Sequence edits in a nanobody modelled against a Rotaria ubiquitin-like domain-containing protein

The target was a ubiquitin-like domain-containing protein from Rotaria, possibly a single domain of it: MYFLVLFEPTGERIIYQNEKPSETVTVKDLLEWITDRFHFETGTGEIGNRRLSLLYDNTELQLHWFLRDINIRFGATVKCAVIEG

The starting nanobody, numbered sequentially rather than by an antibody scheme, was: EVQLQESGGGLVQAGGSLRLSCAASGSISIFDVLGWYRQAPGKQREVVAVIFRGGSTEYVDSVKGRFTISRDNAKNTVYLQMNSLKPEDTAVYYCNVQRNGRTITNEWGKGTLVTVSS

Predicted structure:
């Protein structure tokens, strides 16, 4: 599964590429992948009470959803945005 | 770190063809994704085509059958052959390379303008 990710904190655009089947990858897994690869720190919990979320068609993707079930097409953009707590 | 320089842009009539080249200052064989993006005036940058390390390709639907991405690792160059051009293909075209290591390395060219007249 391949799609464009816009990482809003930096404005960077990347192609998400996962060798695992999309039915085994959740939105949470994708967020963790993004966080690790961009070395983005969302804060220290209580002090930095900020987190990342994924948006597709202006809808916040739920962490437990599998990527296959969201039906993201190549060329569409998934936004990774900072949200308040 | 790699620097990218696009060339081959210009003015072309609808139905015409152009071939874009992206020369890299270093090896392109180390990257997981090589790609072409475009940005039309007043619009966000969009992906056009990518080629993966294994040789597979993906295209946005609006260019399928008309555009072909390729690479020449010996020349450290990525190409975009654009056929059957339409006015809506008018944009600045950007070359991109991406490496998915522990940290994502993401490098962009400066862009080359393609103008397709009706």
């Amino acid at each position: 599964m391949y799609f464009l990710v816009l990482f809003e904190p930096t404005g960077e655009r990347i192609i998400y590429q996962n060798e695992k089947p999309s039915e085994t990858v959740t939105v949470k897994d994708l967020l963790e992948w993004i966080t690790d690869r961009f070395h983005f720190e969302t804060g220290t919990g209580e002090i930095g009470n900020r987190r990342l979320s994924l948006l597709y068609d202006n809808t916040e993707l739920q962490l437990h959803w599998f990527l296959r079930d969201i039906n993201i097409r190549f060329g569409a953009t998934v936004k990774c945005a900072v949200i308040e707590g | 770190e790699v620097q990218l320089q696009e060339s081959g842009g210009g003015l072309v009539q609808a139905g015409g063809s152009l071939r874009l080249s992206c020369a890299a200052s270093g090896s392109i064989s180390i990257f997981d994704v090589l790609g072409w993006y475009r940005q039309a005036p007043g619009k966000q940058r969009e992906v056009v085509a990518v080629i993966f390390r294994g040789g597979s390709t993906e295209y946005v639907d609006s260019v399928k059958g008309r555009f072909t991405i390729s690479r020449d690792n010996a020349k450290n160059t990525v190409y975009l052959q654009m056929n059957s051009l339409k006015p809506e293909d008018t944009a600045v075209y950007y070359c991109n390379v991406q490496r998915n290591g522990r940290t994502i390395t993401n490098e962009w060219g400066k862009g080359t303008l393609v103008t397709v007249s009706s």

All structures and binding effects described here were computed, not measured.

The variant S56Y/Y59L/T103I was predicted to bind about as well as the starting nanobody, which remained the working design. In CDR3, Thr103 had hydrogen-bonded to target His39, whereas isoleucine, lacking a hydroxyl, only packed against it. In CDR2, Tyr56 lost serine's faint contact with target Tyr2, and Leu59 grazed target Phe74 as tyrosine had. Binder Val47 gained contact with target Gly75, while binder Ile104 lost target Phe38. The His39 hydrogen bond therefore appeared dispensable.

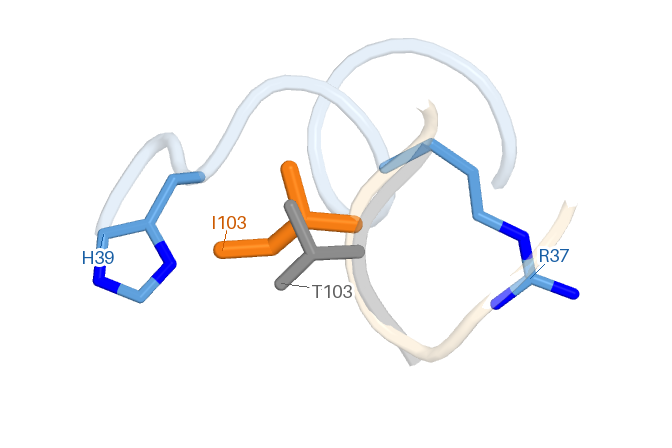
T103I beside target Arg37 and His39, with the old side chain in gray, the new one in orange and target residues in blue. Each close-up shows one of several predicted models, with close polar atoms joined by dashes; a bond that most other predictions lack is treated as absent in the text.

For D32A/F52L/Y59W, the predicted outcome was a large loss of affinity, with no reliable binding pose, and the variant was discarded. Binder Phe52 had lain against target Tyr2, Ile15 and Gln17, a surface that the smaller leucine may have covered poorly. Binder Asp32, in CDR1, and Tyr59 had only brushed target Gln17 and Phe74, respectively.

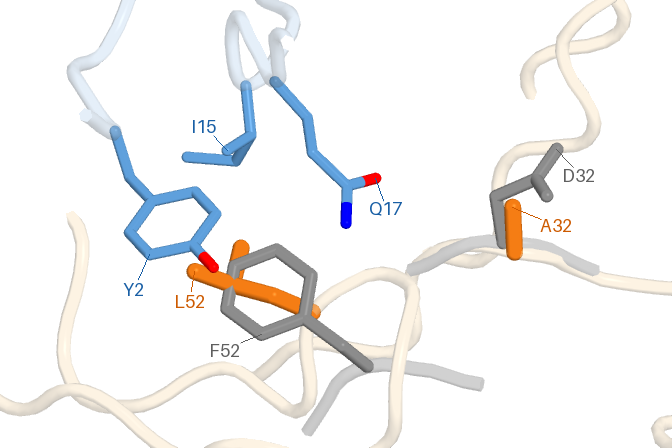
F52L and D32A laid onto the earlier pose, near target Tyr2, Ile15 and Gln17.

After D32E/E58F/N100Y, the binder was expected to bind far more weakly than the working design and could not be placed with confidence. Binder Glu58 had packed against target Tyr2 and Phe74, where a rigid ring might fit less readily than a flexible chain. Binder Asp32 and Asn100 had been marginal neighbours of target Gln17.

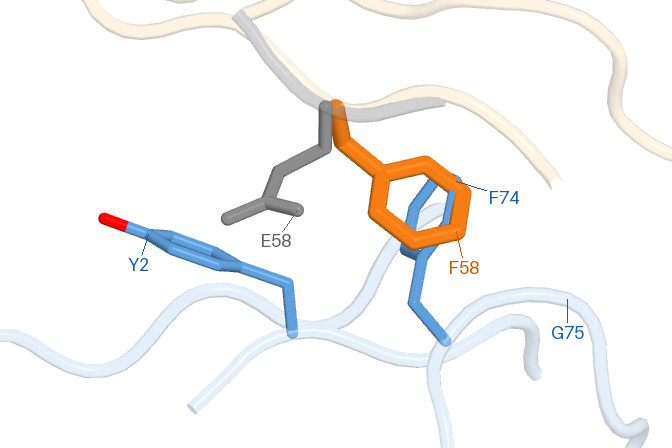
E58F laid onto the earlier pose, near target Tyr2, Phe74 and Gly75.

Compared with the working design, D32T/R102G/N106Y was predicted to be much worse, again without a dependable pose. Tyrosine replaced binder Asn106, whose small amide had hydrogen-bonded to the backbone of target Arg13, and may have been too bulky there. Binder Arg102 had only skimmed target Asp36, Arg37 and His39. Every substitution of binder Asp32 had accompanied a loss, but none was made alone.

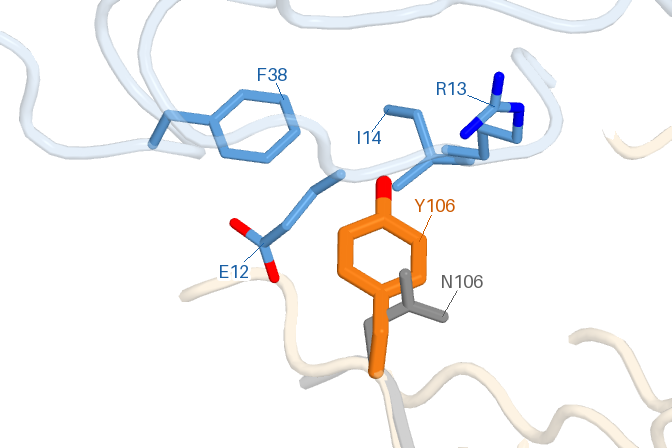
N106Y laid onto the earlier pose, near target Glu12, Arg13, Ile14 and Phe38.

The computed result of E58D/N100G/R102T was a steep fall in affinity and an unresolved binding mode. Aspartate kept the charge of binder Glu58 but shortened the chain that had rested on target Tyr2 and Phe74. Binder Asn100 and Arg102 had contributed little contact, although glycine at 100 could have loosened CDR3.

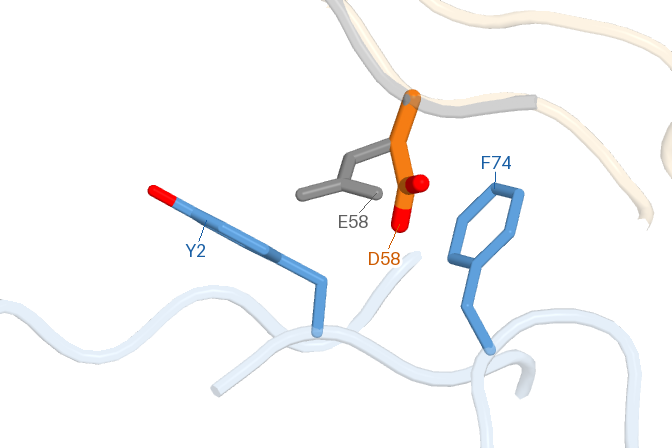
E58D laid onto the earlier pose, near target Tyr2 and Phe74.

With F52L/S56W/R102K, predicted affinity dropped far below that of the working design, and no trustworthy complex emerged. Leucine again replaced the binder ring that had covered target Tyr2, Ile15 and Gln17, while tryptophan added bulk beside Tyr2. The conservative R102K affected only a peripheral contact, making the CDR2 edits the likelier cause.

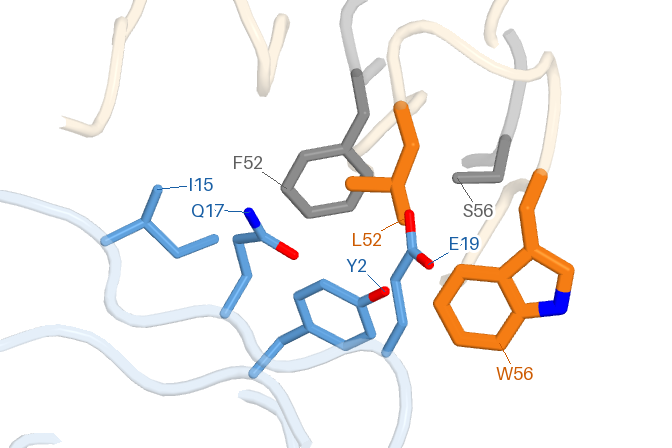
F52L and S56W near target Tyr2, Ile15, Gln17 and Glu19.

S56Y/Q98V/T103Q was modelled as much worse than the working design, its pose uncertain. Binder Gln98, in CDR3, had packed on target Ile14 and hydrogen-bonded to the backbone of Ile15, a bond that valine's side chain cannot make. Because S56Y and an edit at binder position 103 had been tolerated earlier, suspicion fell mainly on Q98V.

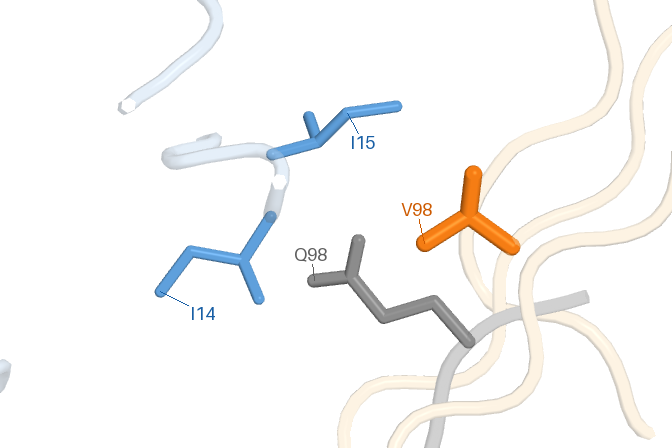
Q98V near target Ile14 and Ile15.

For F52M/E58K/Y59R, the prediction was a gain of affinity, and this variant became the working design. Binder Met52 kept phenylalanine's contact with target Tyr2 but gave up Ile15 and Gln17. Binder Lys58 packed on target Tyr2 and Phe74 as glutamate had, and Arg59 remained at the fringe of Phe74. The unedited binder Ser56 gained a hydrogen bond to target Tyr2. That bond, or added positive charge facing an acidic target, may have helped, but no edit was isolated.

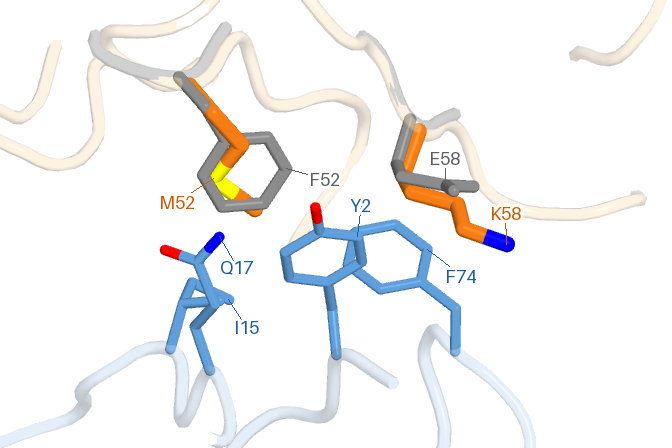
F52M and E58K near target Tyr2, Ile15, Gln17 and Phe74.

After S56N/G101D/R102K, the binder showed a predicted loss of affinity relative to the new working design, and the edits were dropped. Binder Asn56 lost serine's hydrogen bond to target Tyr2. Binder Asp101 lost the backbone hydrogen bond from glycine to target Arg37 and formed no salt bridge in return. Binder Lys102 stayed as peripheral as arginine, so the missing bonds plausibly explained the decline.

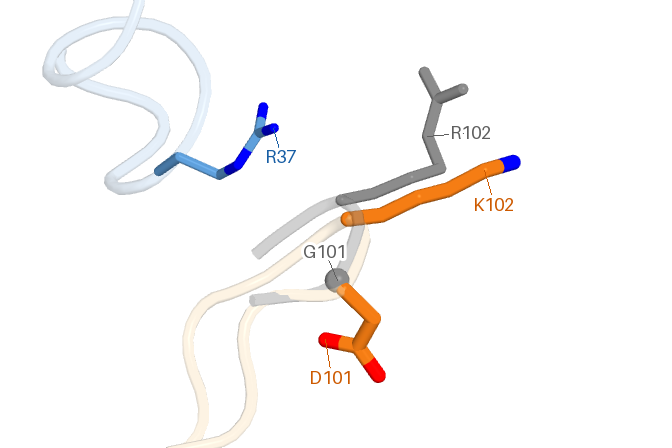
R102K and G101D near target Arg37.

Against the working design, V33P/S56D/N106Y was predicted to bind far worse and gave no credible pose. Binder Val33 had packed on target Ile15, and proline may have distorted CDR1. The other edits replaced binder Ser56 and Asn106, the hydrogen-bond partners of target Tyr2 and the Arg13 backbone.

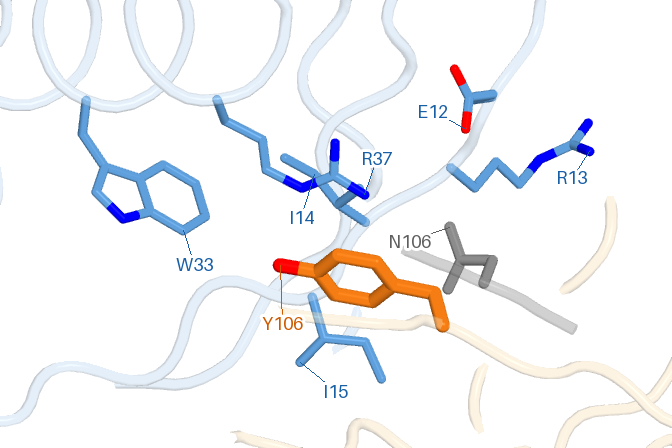
N106Y near target Glu12, Arg13, Ile14, Ile15, Trp33 and Arg37.

The expected outcome of V33I/S56R/K58I was a severe loss of affinity, with the binder's position undetermined. Binder residue 33 grew slightly against target Ile15, and a long arginine replaced the serine bonded to target Tyr2. Isoleucine at 58 removed the charge and reach of the lysine lying on target Tyr2 and Phe74, possibly spoiling that fit.

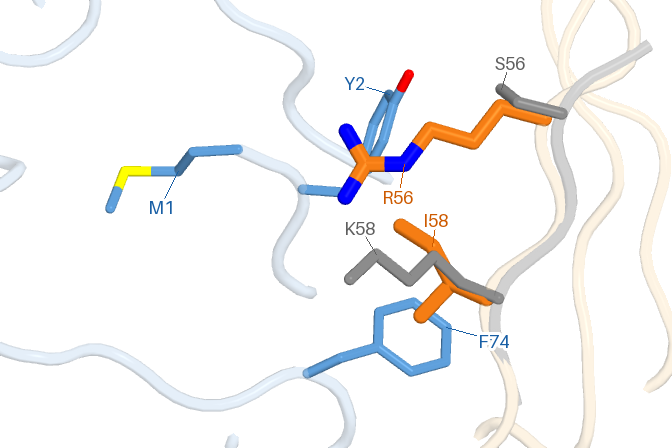
S56R and K58I laid onto the earlier pose, near target Met1, Tyr2 and Phe74.

With R59S/R102W/I104P, computed affinity fell well short of the working design's, and no convincing complex formed. Binder Ile104 had packed among target Ile14, Trp33, Arg37 and Phe38 and shared a main-chain hydrogen bond with Arg37. Proline, which restricts the backbone and lacks an amide hydrogen, was the likeliest culprit, since both replaced arginines had made only glancing contacts.

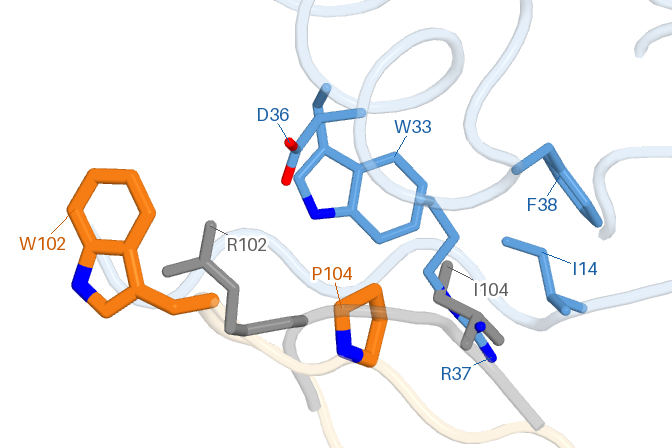
I104P and R102W near target Ile14, Trp33, Asp36, Arg37 and Phe38.

M52V/S56P/R102H was predicted to be much worse than the working design and could not be positioned reliably. Valine shortened the binder side chain resting on target Tyr2, and proline removed the hydroxyl of binder Ser56. Together they may have undone CDR2's hold on that tyrosine, whereas binder position 102 had offered little contact to lose.

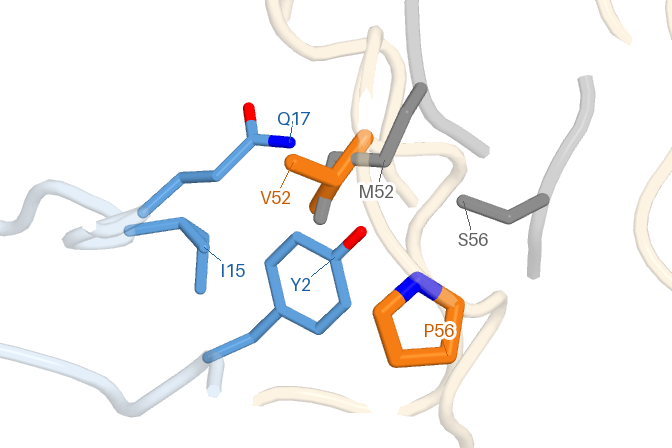
M52V and S56P laid onto the earlier pose, near target Tyr2, Ile15 and Gln17.

For Q98Y/G101R/N106Y, the modelled outcome was a large loss of affinity and no settled pose. Binder Gln98, Gly101 and Asn106 had hydrogen-bonded to target Ile15, Arg37 and Arg13, respectively. The larger replacements probably crowded CDR3, and Arg101 may also have been repelled by target Arg37.

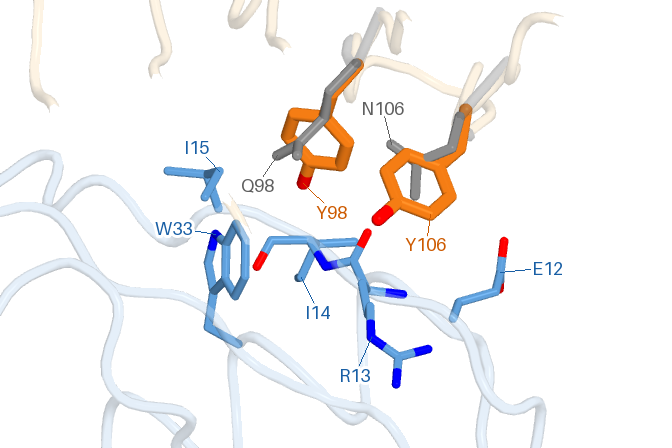
Q98Y and N106Y laid onto the earlier pose, near target Glu12, Arg13, Ile14, Ile15 and Trp33.

After M52L/Q98L/R102Y, the binder was predicted to fall far behind the working design, with its placement in doubt. Leucine approximated the size of binder Gln98 but could not reproduce its bond to the target Ile15 backbone. Leucine at binder position 52, beside target Tyr2, again accompanied a loss, so responsibility could not be assigned.

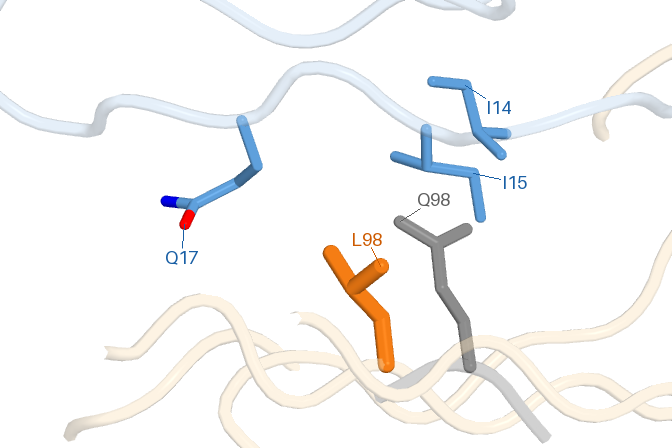
Q98L near target Ile14, Ile15 and Gln17.

Relative to the working design, Q98K/T103S/N106S was computed to be much worse and yielded no firm pose. Serine retained the hydroxyl that binder Thr103 had offered target His39. The other edits removed the binder amides bonded to the backbone of target Ile15 and Arg13, which seemed the more probable cause.

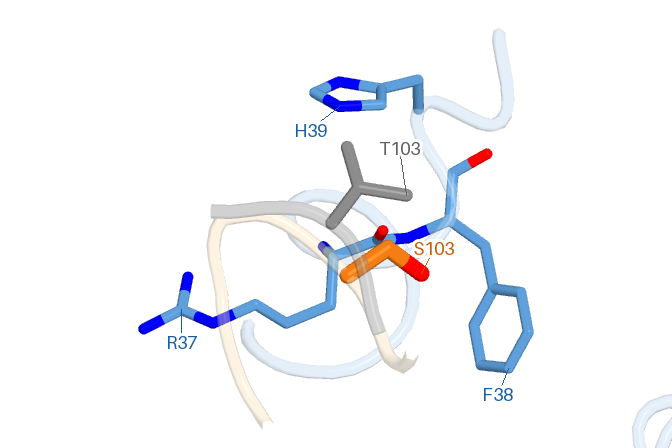
T103S laid onto the earlier pose, near target Arg37, Phe38 and His39.

For V50L/T103M/I104F, the predicted outcome was a large gain of affinity, and it became the working design. Binder Leu50, in CDR2, exchanged valine's contact with target Ile15 for Tyr2 and kept Phe74. Binder Met103 left target His39, and Phe104 packed on target Ile14 and Arg37 without isoleucine's Trp33 and Phe38 contacts or main-chain bond. Binder Lys58 gained a salt bridge with target Glu19, and Gln98 shifted its packing from target Ile14 to Ile15. The hydrogen bonds from binder Ser56 and Gly101 disappeared, and binder Arg45 came close to the like charge of target Arg13. The larger hydrophobic side chains may have reseated the binder favorably, but the contacts alone did not explain the size of the gain.

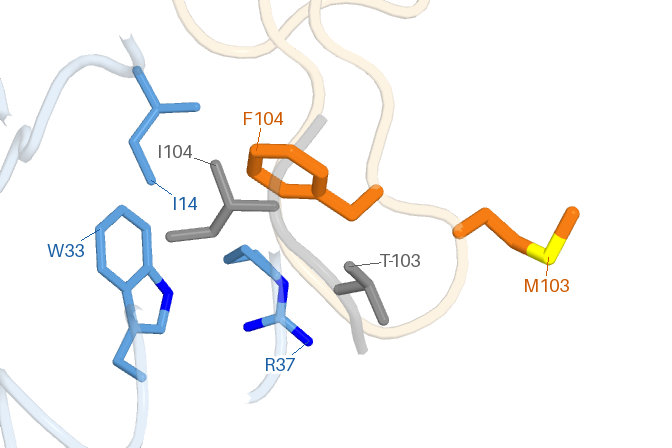
I104F and T103M near target Ile14, Trp33 and Arg37, with the old binder laid onto the new pose.

The best design combined F52M/E58K/Y59R with V50L/T103M/I104F. It was predicted to bind far better than the starting nanobody, with a moderately confident interface.

Its sequence was: EVQLQESGGGLVQAGGSLRLSCAASGSISIFDVLGWYRQAPGKQREVVALIMRGGSTKRVDSVKGRFTISRDNAKNTVYLQMNSLKPEDTAVYYCNVQRNGRMFTNEWGKGTLVTVSS

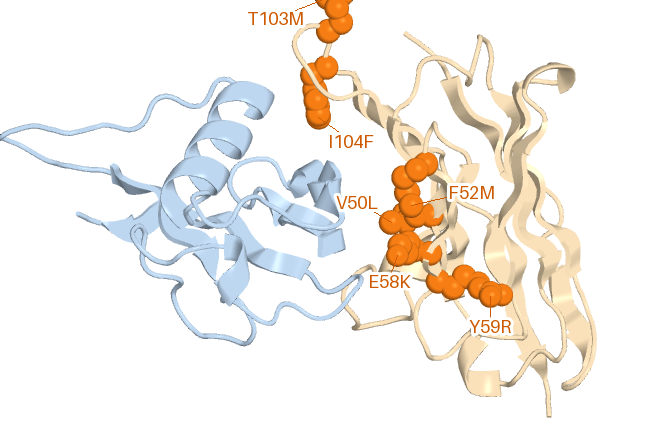
The final complex, with the target in pale blue, the binder in pale orange and side chains differing from the start as orange spheres.

Overall, the predictions favored hydrophobic coverage of target Tyr2 and Phe74 by binder Leu50, Met52 and Lys58, whose long chain also carried a positive charge to target Glu19. The unedited framework completed this surface, with binder Tyr37, Val47 and Trp108 on target Leu4, and Val47 and Val60 on Phe74. Along the target strand from Arg13 to Gln17, the models favored a small hydrophobic residue at binder position 33, glutamine at 98 bonded to the Ile15 backbone, asparagine at 106, and a large hydrophobic residue at 104 against Ile14 and Arg37. Hydrogen bonds from binder positions 56, 101 and 103 were not required in the best model.

The predictions disfavored replacing binder Asp32, Gln98 or Asn106, placing leucine or valine at 52, placing aspartate, isoleucine or phenylalanine at 58, and introducing proline into the contacting loops. Because every variant combined several edits, these preferences remained inferences rather than isolated effects.